Side-chain replacements in a minibinder against a peptidoglycan recognition protein

The target was a peptidoglycan recognition protein family member from Paenibacillaceae, possibly one domain of a larger protein. The site comprised helices and adjoining strand and loop segments in the C-terminal half of its fold. All structures and binding effects here were model predictions, and experiments might show otherwise.

Target sequence: MQIVDLRGKLPVHKSKKYNTRKVSDIRSLAIHHSLTLSGSAQAFATYHVNTNGWPGIAYTYVIDKDGTINQCLDHSIISYHVGNSNKHALGICMVGDFRTQKPTDAQYKSVLELVRWLQSQLPNATSVLGHSQYPGYTWKACPVMNMDKFRLDVVMGDDKEMTESERKELDSLKQLVIAQTNTIRLLEKKIACLDAPKWFISEFGAEFIKNKISNPQMTLEGWRAVAIALRASK

Starting binder: MVFKKKSDKEKRSELRVLMKNAKQIKELLKSDALTREQAKKVRKKVKRKRKELKGYMNKEQKKYLKKLDKLLKKYIKRKKRKR

The predicted pose of the binder on its target:
Amino acid sequence: MQIVDLRGKLPVHKSKKYNTRKVSDIRSLAIHHSLTLSGSAQAFATYHVNTNGWPGIAYTYVIDKDGTINQCLDHSIISYHVGNSNKHALGICMVGDFRTQKPTDAQYKSVLELVRWLQSQLPNATSVLGHSQYPGYTWKACPVMNMDKFRLDVVMGDDKEMTESERKELDSLKQLVIAQTNTIRLLEKKIACLDAPKWFISEFGAEFIKNKISNPQMTLEGWRAVAIALRASK
Amino acid sequence: MVFKKKSDKEKRSELRVLMKNAKQIKELLKSDALTREQAKKVRKKVKRKRKELKGYMNKEQKKYLKKLDKLLKKYIKRKKRKR
């Protein structure tokens, strides 16, 4: 997962400053859409500063339509995205108007990866909520997503259960490995150089081996080939 | 099959994620948000991760996940009656 660092690179208010929090104060991750068909962290920061009069951008992360994850603020910064809940919520915004669009596949993949990563980094960030699920915003539609489905997808992550087809394929590969291992063991036995086997000594005599076979160590097939040739020459 | 051995750091990170997932699953169960099949898939994943991360869990985490498995089992059974 790649995160583009835009901290210190976005428009900020000339005089207004954010308040700060301990990272442990973050209890939830808030999912937003930008309510615009297009946009960028730069555009949102400009709007939040110049139109809203805020210290800077409202979101800690902005996810572009191509799935690029942009970090806009340190996690310790209390940004302006869910009102009285701001101190305890870290804001993630996907570029789009999800009243008429869906997150792109790239955006959806990126927001899942980001949420899971943030859960591993932030000690108390347990809840994953849409904007409308915060106090004072229950009439709102943002981010216009099935948040139950999103939370399920976060839980399932990249660590998916195998389908029946994938299970069957894995089982087939395991059987192939077993068969190949057995074949390798057989081949290893065939190439092992051994003293004359008892059946060869019984048939042709130890004196014959000593007197007629130089360096009498061969594979089992070697001893069989010599025996076949000796029997045929009689 | 590229599966590398995970470090202690990676295992502890996965445990933090597992415990947060466990809390989210509990909320999904309370809101009746899962189908029976989704709940079965979730339970299977949680069981696998519990086994995988067993050596990193404290007593409280083990207890929490055991309770969650019971909640999942009860939920799945309840949904069967509505099929």

Below, residues numbered above 100 belong to the target and all others to the 83-residue binder. Initially, the binder's first helix ran past Ser120, Thr126 and Val155, a loop rested on Asp148 and Leu152, and its second helix reached Met156 and Glu161. Each step modified the best design so far, termed the parent sequence.

The predicted affinity of S13Q+K20M showed no real departure from the parent sequence. In the first helix, Gln13 only grazed the target, as serine had. Met20 gave up lysine's hydrogen bonds to the backbone of Gln119 and Leu122 but packed additionally on Pro123 and Thr126, perhaps an even exchange. The pair was not kept.

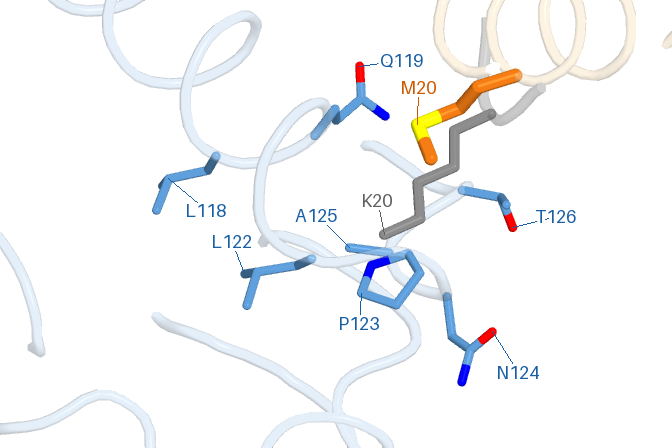
K20M near Gln119, Leu122 and Thr126, with the old side chain gray, the new one orange and target residues blue. Each close-up shows one of several predicted models, with close polar atoms joined by dashes; the text counts only contacts that most of the models share.

When it came to K20M+N21S+A33I, predicted binding got far worse, and no reliable complex emerged. Since Met20 had just been tolerated, suspicion fell on shortening Asn21, which had packed on Val155, or enlarging the loop residue Ala33 against Asp148.

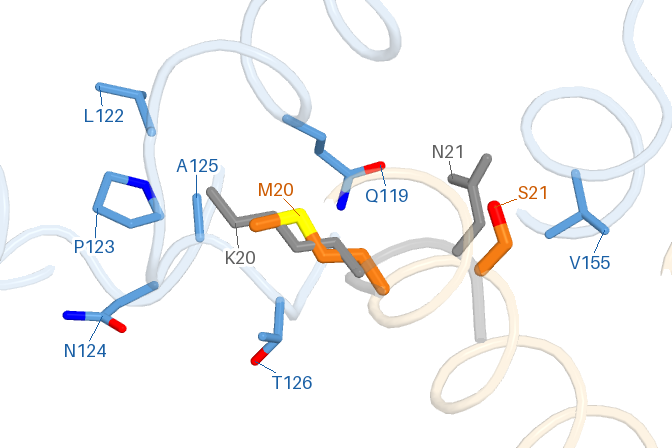
K20M and N21S near Gln119, Thr126 and Val155.

The K20A+K44N form was predicted to grip the target far more tightly. Ala20 lay against Gln119 and Thr126 without lysine's hydrogen bonds, while Asn44, in the second helix, gave up the contact with Glu161. Elsewhere, Leu28 gained packing on Leu152 and Lys45 a salt bridge to Asp158. Removing long side chains may have let the helices settle better, although neither replacement was tested alone. This became the parent sequence.

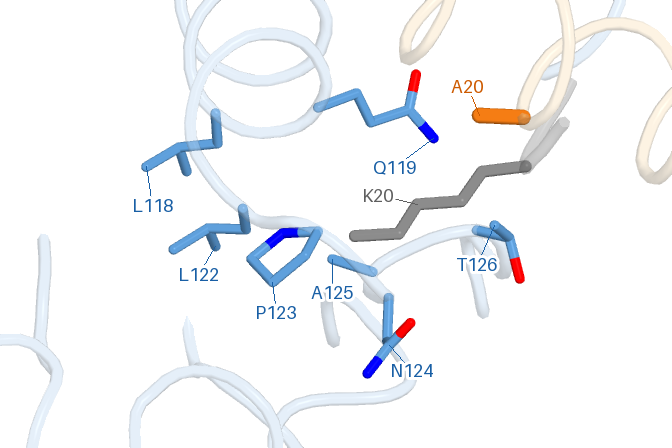
K20A beside Gln119, Leu122 and Thr126.

As for N21T+I25L+L28I, the binder ended up binding far worse in the model. Thr21 and Leu25 still packed on Val155, but Ile28 retained only Arg151, whereas leucine had also reached Asp148 and Leu152. Ala33 lost Asp148 too. Isoleucine branches nearer the backbone and may have fitted this patch poorly.

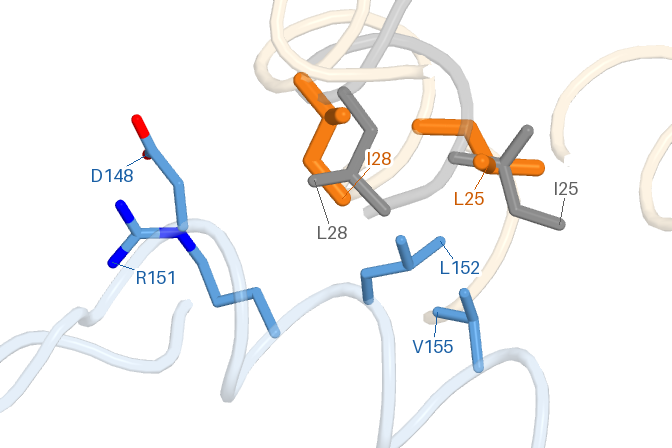
L28I and I25L facing Asp148, Arg151, Leu152 and Val155.

For A20Y+I25P+K45M, predicted affinity declined steeply, leaving the binder without a trustworthy placement. Tyrosine added bulk against Gln119 and Thr126, and proline probably disrupted the first helix where it met Val155. Methionine could reproduce neither Lys45's salt bridge nor its hydrogen bond to the Val155 backbone.

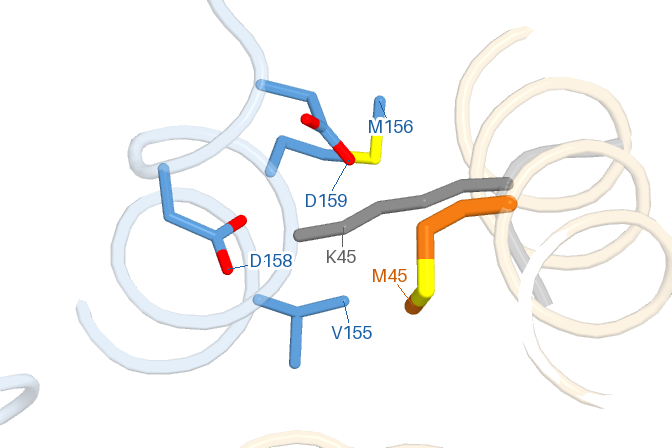
K45M near Val155, Asp158 and Asp159, with the variant laid onto the parent's pose.

With L28N+K41E+K45R, predicted binding got much worse, and the docking was uncertain. Polar asparagine replaced the leucine that packed on Leu152. Glu41 brought negative charge near an acidic target loop, and Arg45 kept its charge but changed the geometry offered to Asp158. Any of these could have contributed.

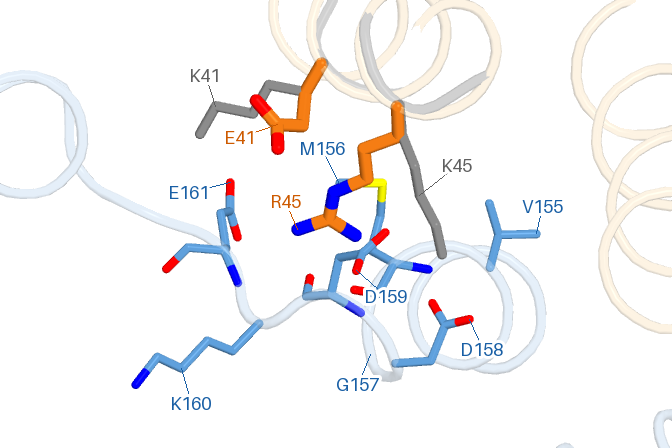
K45R and K41E near Met156, Asp158 and Glu161, overlaid on the parent's pose.

The R36Y+Q38I+K41F form was expected to grip the target more tightly. All lay in the second helix. Position 36 made no steady contact before or after, and Ile38 offered Leu152 a hydrophobic partner in place of glutamine. Whereas Lys41 had only brushed Met156, Phe41 packed on it and on Glu166, Glu169 and Leu170, plausibly covering nonpolar surface that includes the glutamates' carbon chains. Ser13 and Ser31 gained hydrogen bonds to the Ser120 backbone and Asp148, respectively, although Lys45 lost its salt bridge. These replacements were carried forward, forming the new parent sequence.

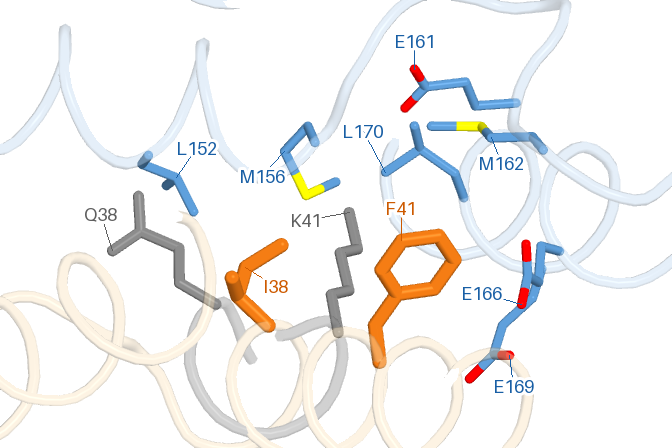
K41F and Q38I among Leu152, Met156, Glu166, Glu169 and Leu170.

As for S13L+L28W+E37W, the binder ended up with far weaker predicted binding and no dependable pose. Leucine lacked the hydroxyl that Ser13 could offer the Ser120 backbone. Tryptophan may have been too large for Leu28's place against Arg151 and Leu152, or for Glu37's against Leu173.

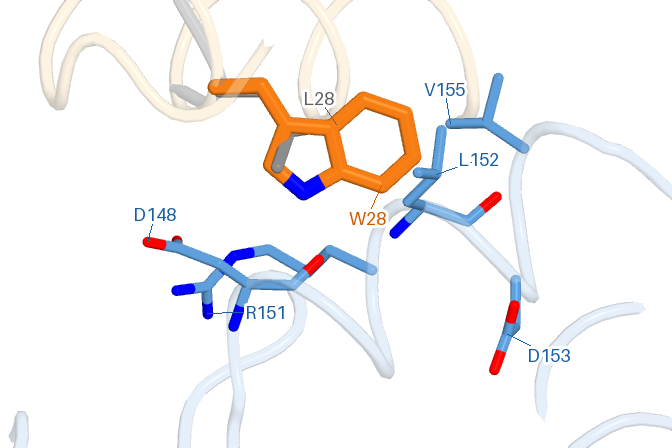
L28W near Asp148, Arg151 and Leu152, overlaid on the parent's pose.

Predicted affinity for Q24W+L28I+R48L fell far below that of the parent sequence, and the model could not place the binder with confidence. Gln24, in the first helix, had hydrogen-bonded to the backbone of Thr126 and Val128. Arg48, in the second, had bonded to the Glu161 backbone and formed a salt bridge with Glu166. The hydrophobic replacements probably forfeited these interactions, and Ile28 again accompanied a loss.

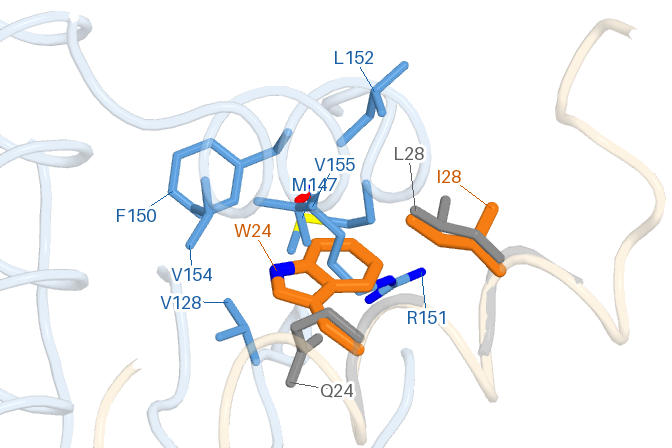
Q24W and L28I near Val128, Arg151 and Val155, overlaid on the parent's pose.

When it came to N21S+E37H+R48I, computed binding got far worse, with no credible complex. Isoleucine could not pair with Glu166 as arginine had, while serine and histidine changed the side chains packed on Val155 and Leu173. Both N21S and removal of Arg48 had accompanied earlier losses, so the cause remained ambiguous.

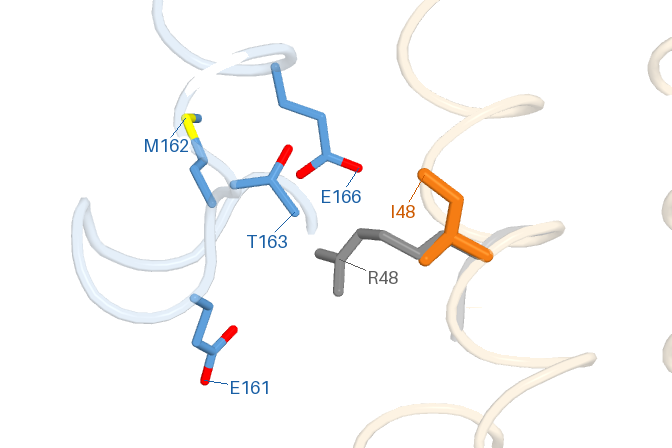
R48I near Glu161, Thr163 and Glu166, overlaid on the parent's pose.

The S31Y+E37M+F41Y form was predicted to grip the target far less tightly. Tyr31 lost serine's hydrogen bond to Asp148, and Met37 packed on Glu169 instead of Leu173. Tyr41 kept Met156 but left Glu166, Glu169 and Leu170 for Met162 and a hydrogen bond to Asp159. Gln24 also lost its bond to Thr126. The new interactions, including a Glu27 salt bridge to Arg151, apparently did not compensate.

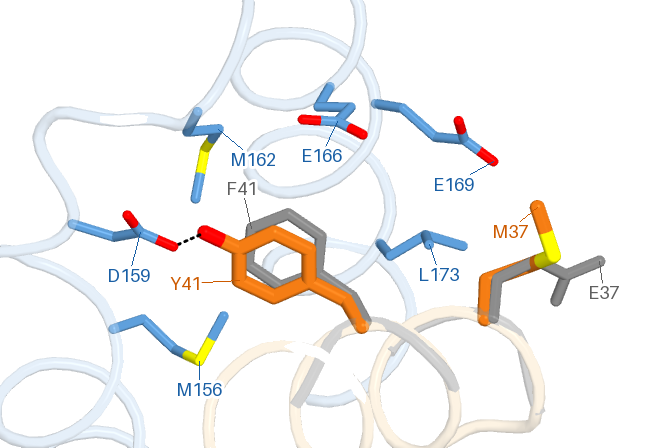
F41Y and E37M near Met156, Asp159, Glu169 and Leu173, with the old binder laid onto the new pose.

As for R16S+M19Y+Q24F, the binder ended up binding much worse by prediction, and its position was unresolved. Serine was probably too short to reach the Ser120 backbone as Arg16 had, and phenylalanine could not supply Gln24's hydrogen bonds. Met19 had scarcely met Thr126, so its replacement was harder to judge.

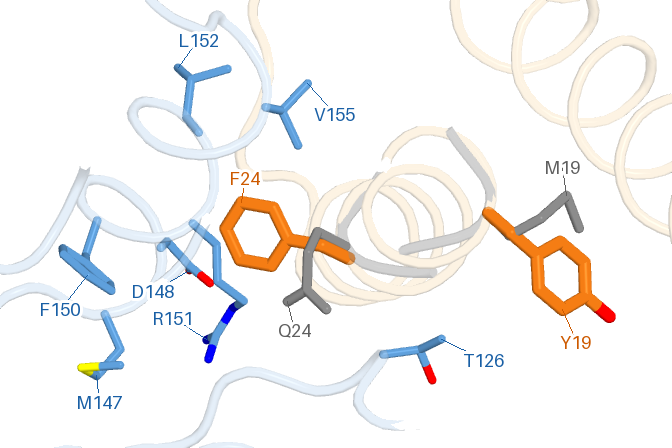
Q24F and M19Y near Thr126, Arg151 and Val155, overlaid on the parent's pose.

For S13Y+V17A+L34Y, predicted affinity declined sharply, and no convincing pose was found. Ser13 and Val17 had both engaged Ser120, which now faced a much larger side chain and a smaller one. In the loop, tyrosine may have crowded the spot where Leu34 packed on Leu152.

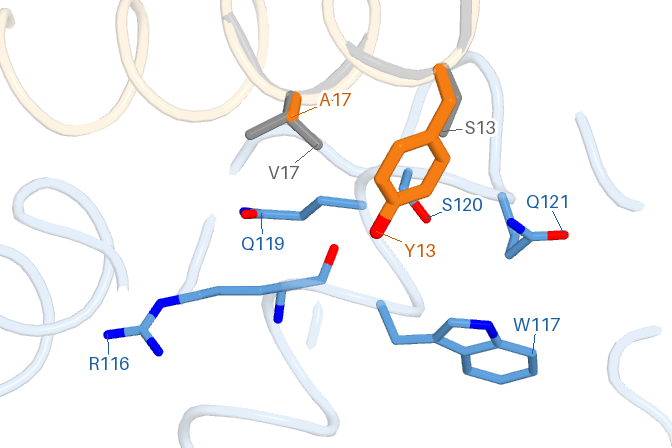
V17A and S13Y near Gln119, Ser120 and Gln121, overlaid on the parent's pose.

With L15A+F41K+E60K, predicted binding got worse. Positions 15 and 60, in the first and third helices, had no steady target contact in either form. Lys41 merely grazed Met156, surrendering phenylalanine's packing, and Lys45 came close to the like-charged Arg116. The lost ring was the likeliest cause, although indirect effects of the other replacements were not excluded.

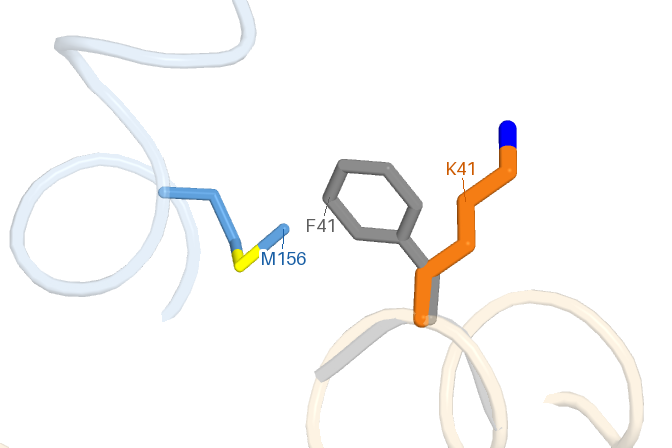
F41K beside Met156, with the old binder laid onto the new pose.

The V17F+A20N+F41K form was predicted to grip the target less tightly. Phe17 extended its packing from Ser120 to Arg116 and Gln119, and Asn20 added hydrogen bonds to the backbone of Gln119, Leu122 and Ala125. However, Lys41 again made little contact, and Gln24 lost its bond to Thr126 and its packing on Val155. The repeated decline with F41K supported a role for the ring.

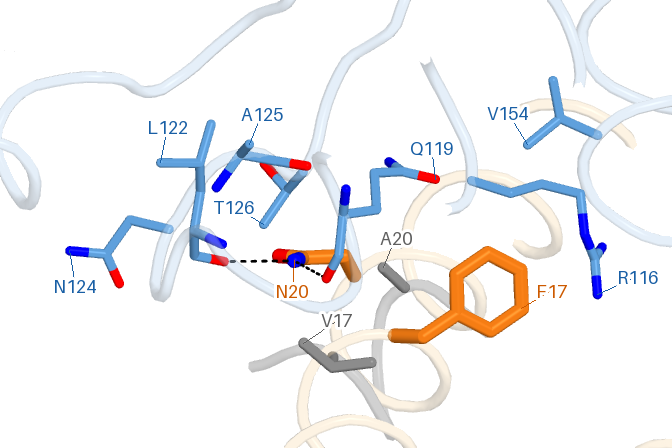
A20N and V17F near Arg116, Gln119, Leu122 and Ala125.

The best design overall was therefore K20A+R36Y+Q38I+K41F+K44N, which had a confidently modelled interface and was predicted to bind far better than the starting binder.

Final binder: MVFKKKSDKEKRSELRVLMANAKQIKELLKSDALTYEIAKFVRNKVKRKRKELKGYMNKEQKKYLKKLDKLLKKYIKRKKRKR

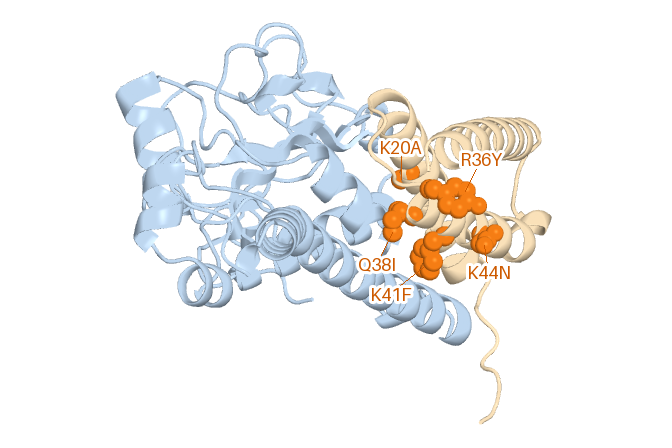
The final complex, with the target pale blue, the binder pale orange and side chains differing from the start as orange spheres.

Because replacements always came in groups, the preferences of individual positions remained inferences. The predictions favored phenylalanine at binder position 41, against Met156 and Leu170, and aliphatic side chains around the target's Leu152 and Val155, namely Ile25, Leu28, Leu34 and Ile38. Alanine at position 20 and asparagine at 44 were favored as a pair. Around this packing, the predictions favored keeping polar partners: Ser13 and Arg16 for the Ser120 backbone, Gln24 for that of Thr126 and Val128, Ser31 for Asp148, Lys45 for the Val155 and Met156 backbone, and Arg48 for Glu166. They disfavored combinations that altered Asn21 or Leu28, put proline in the first helix, or exchanged these polar residues for hydrophobic or aromatic ones.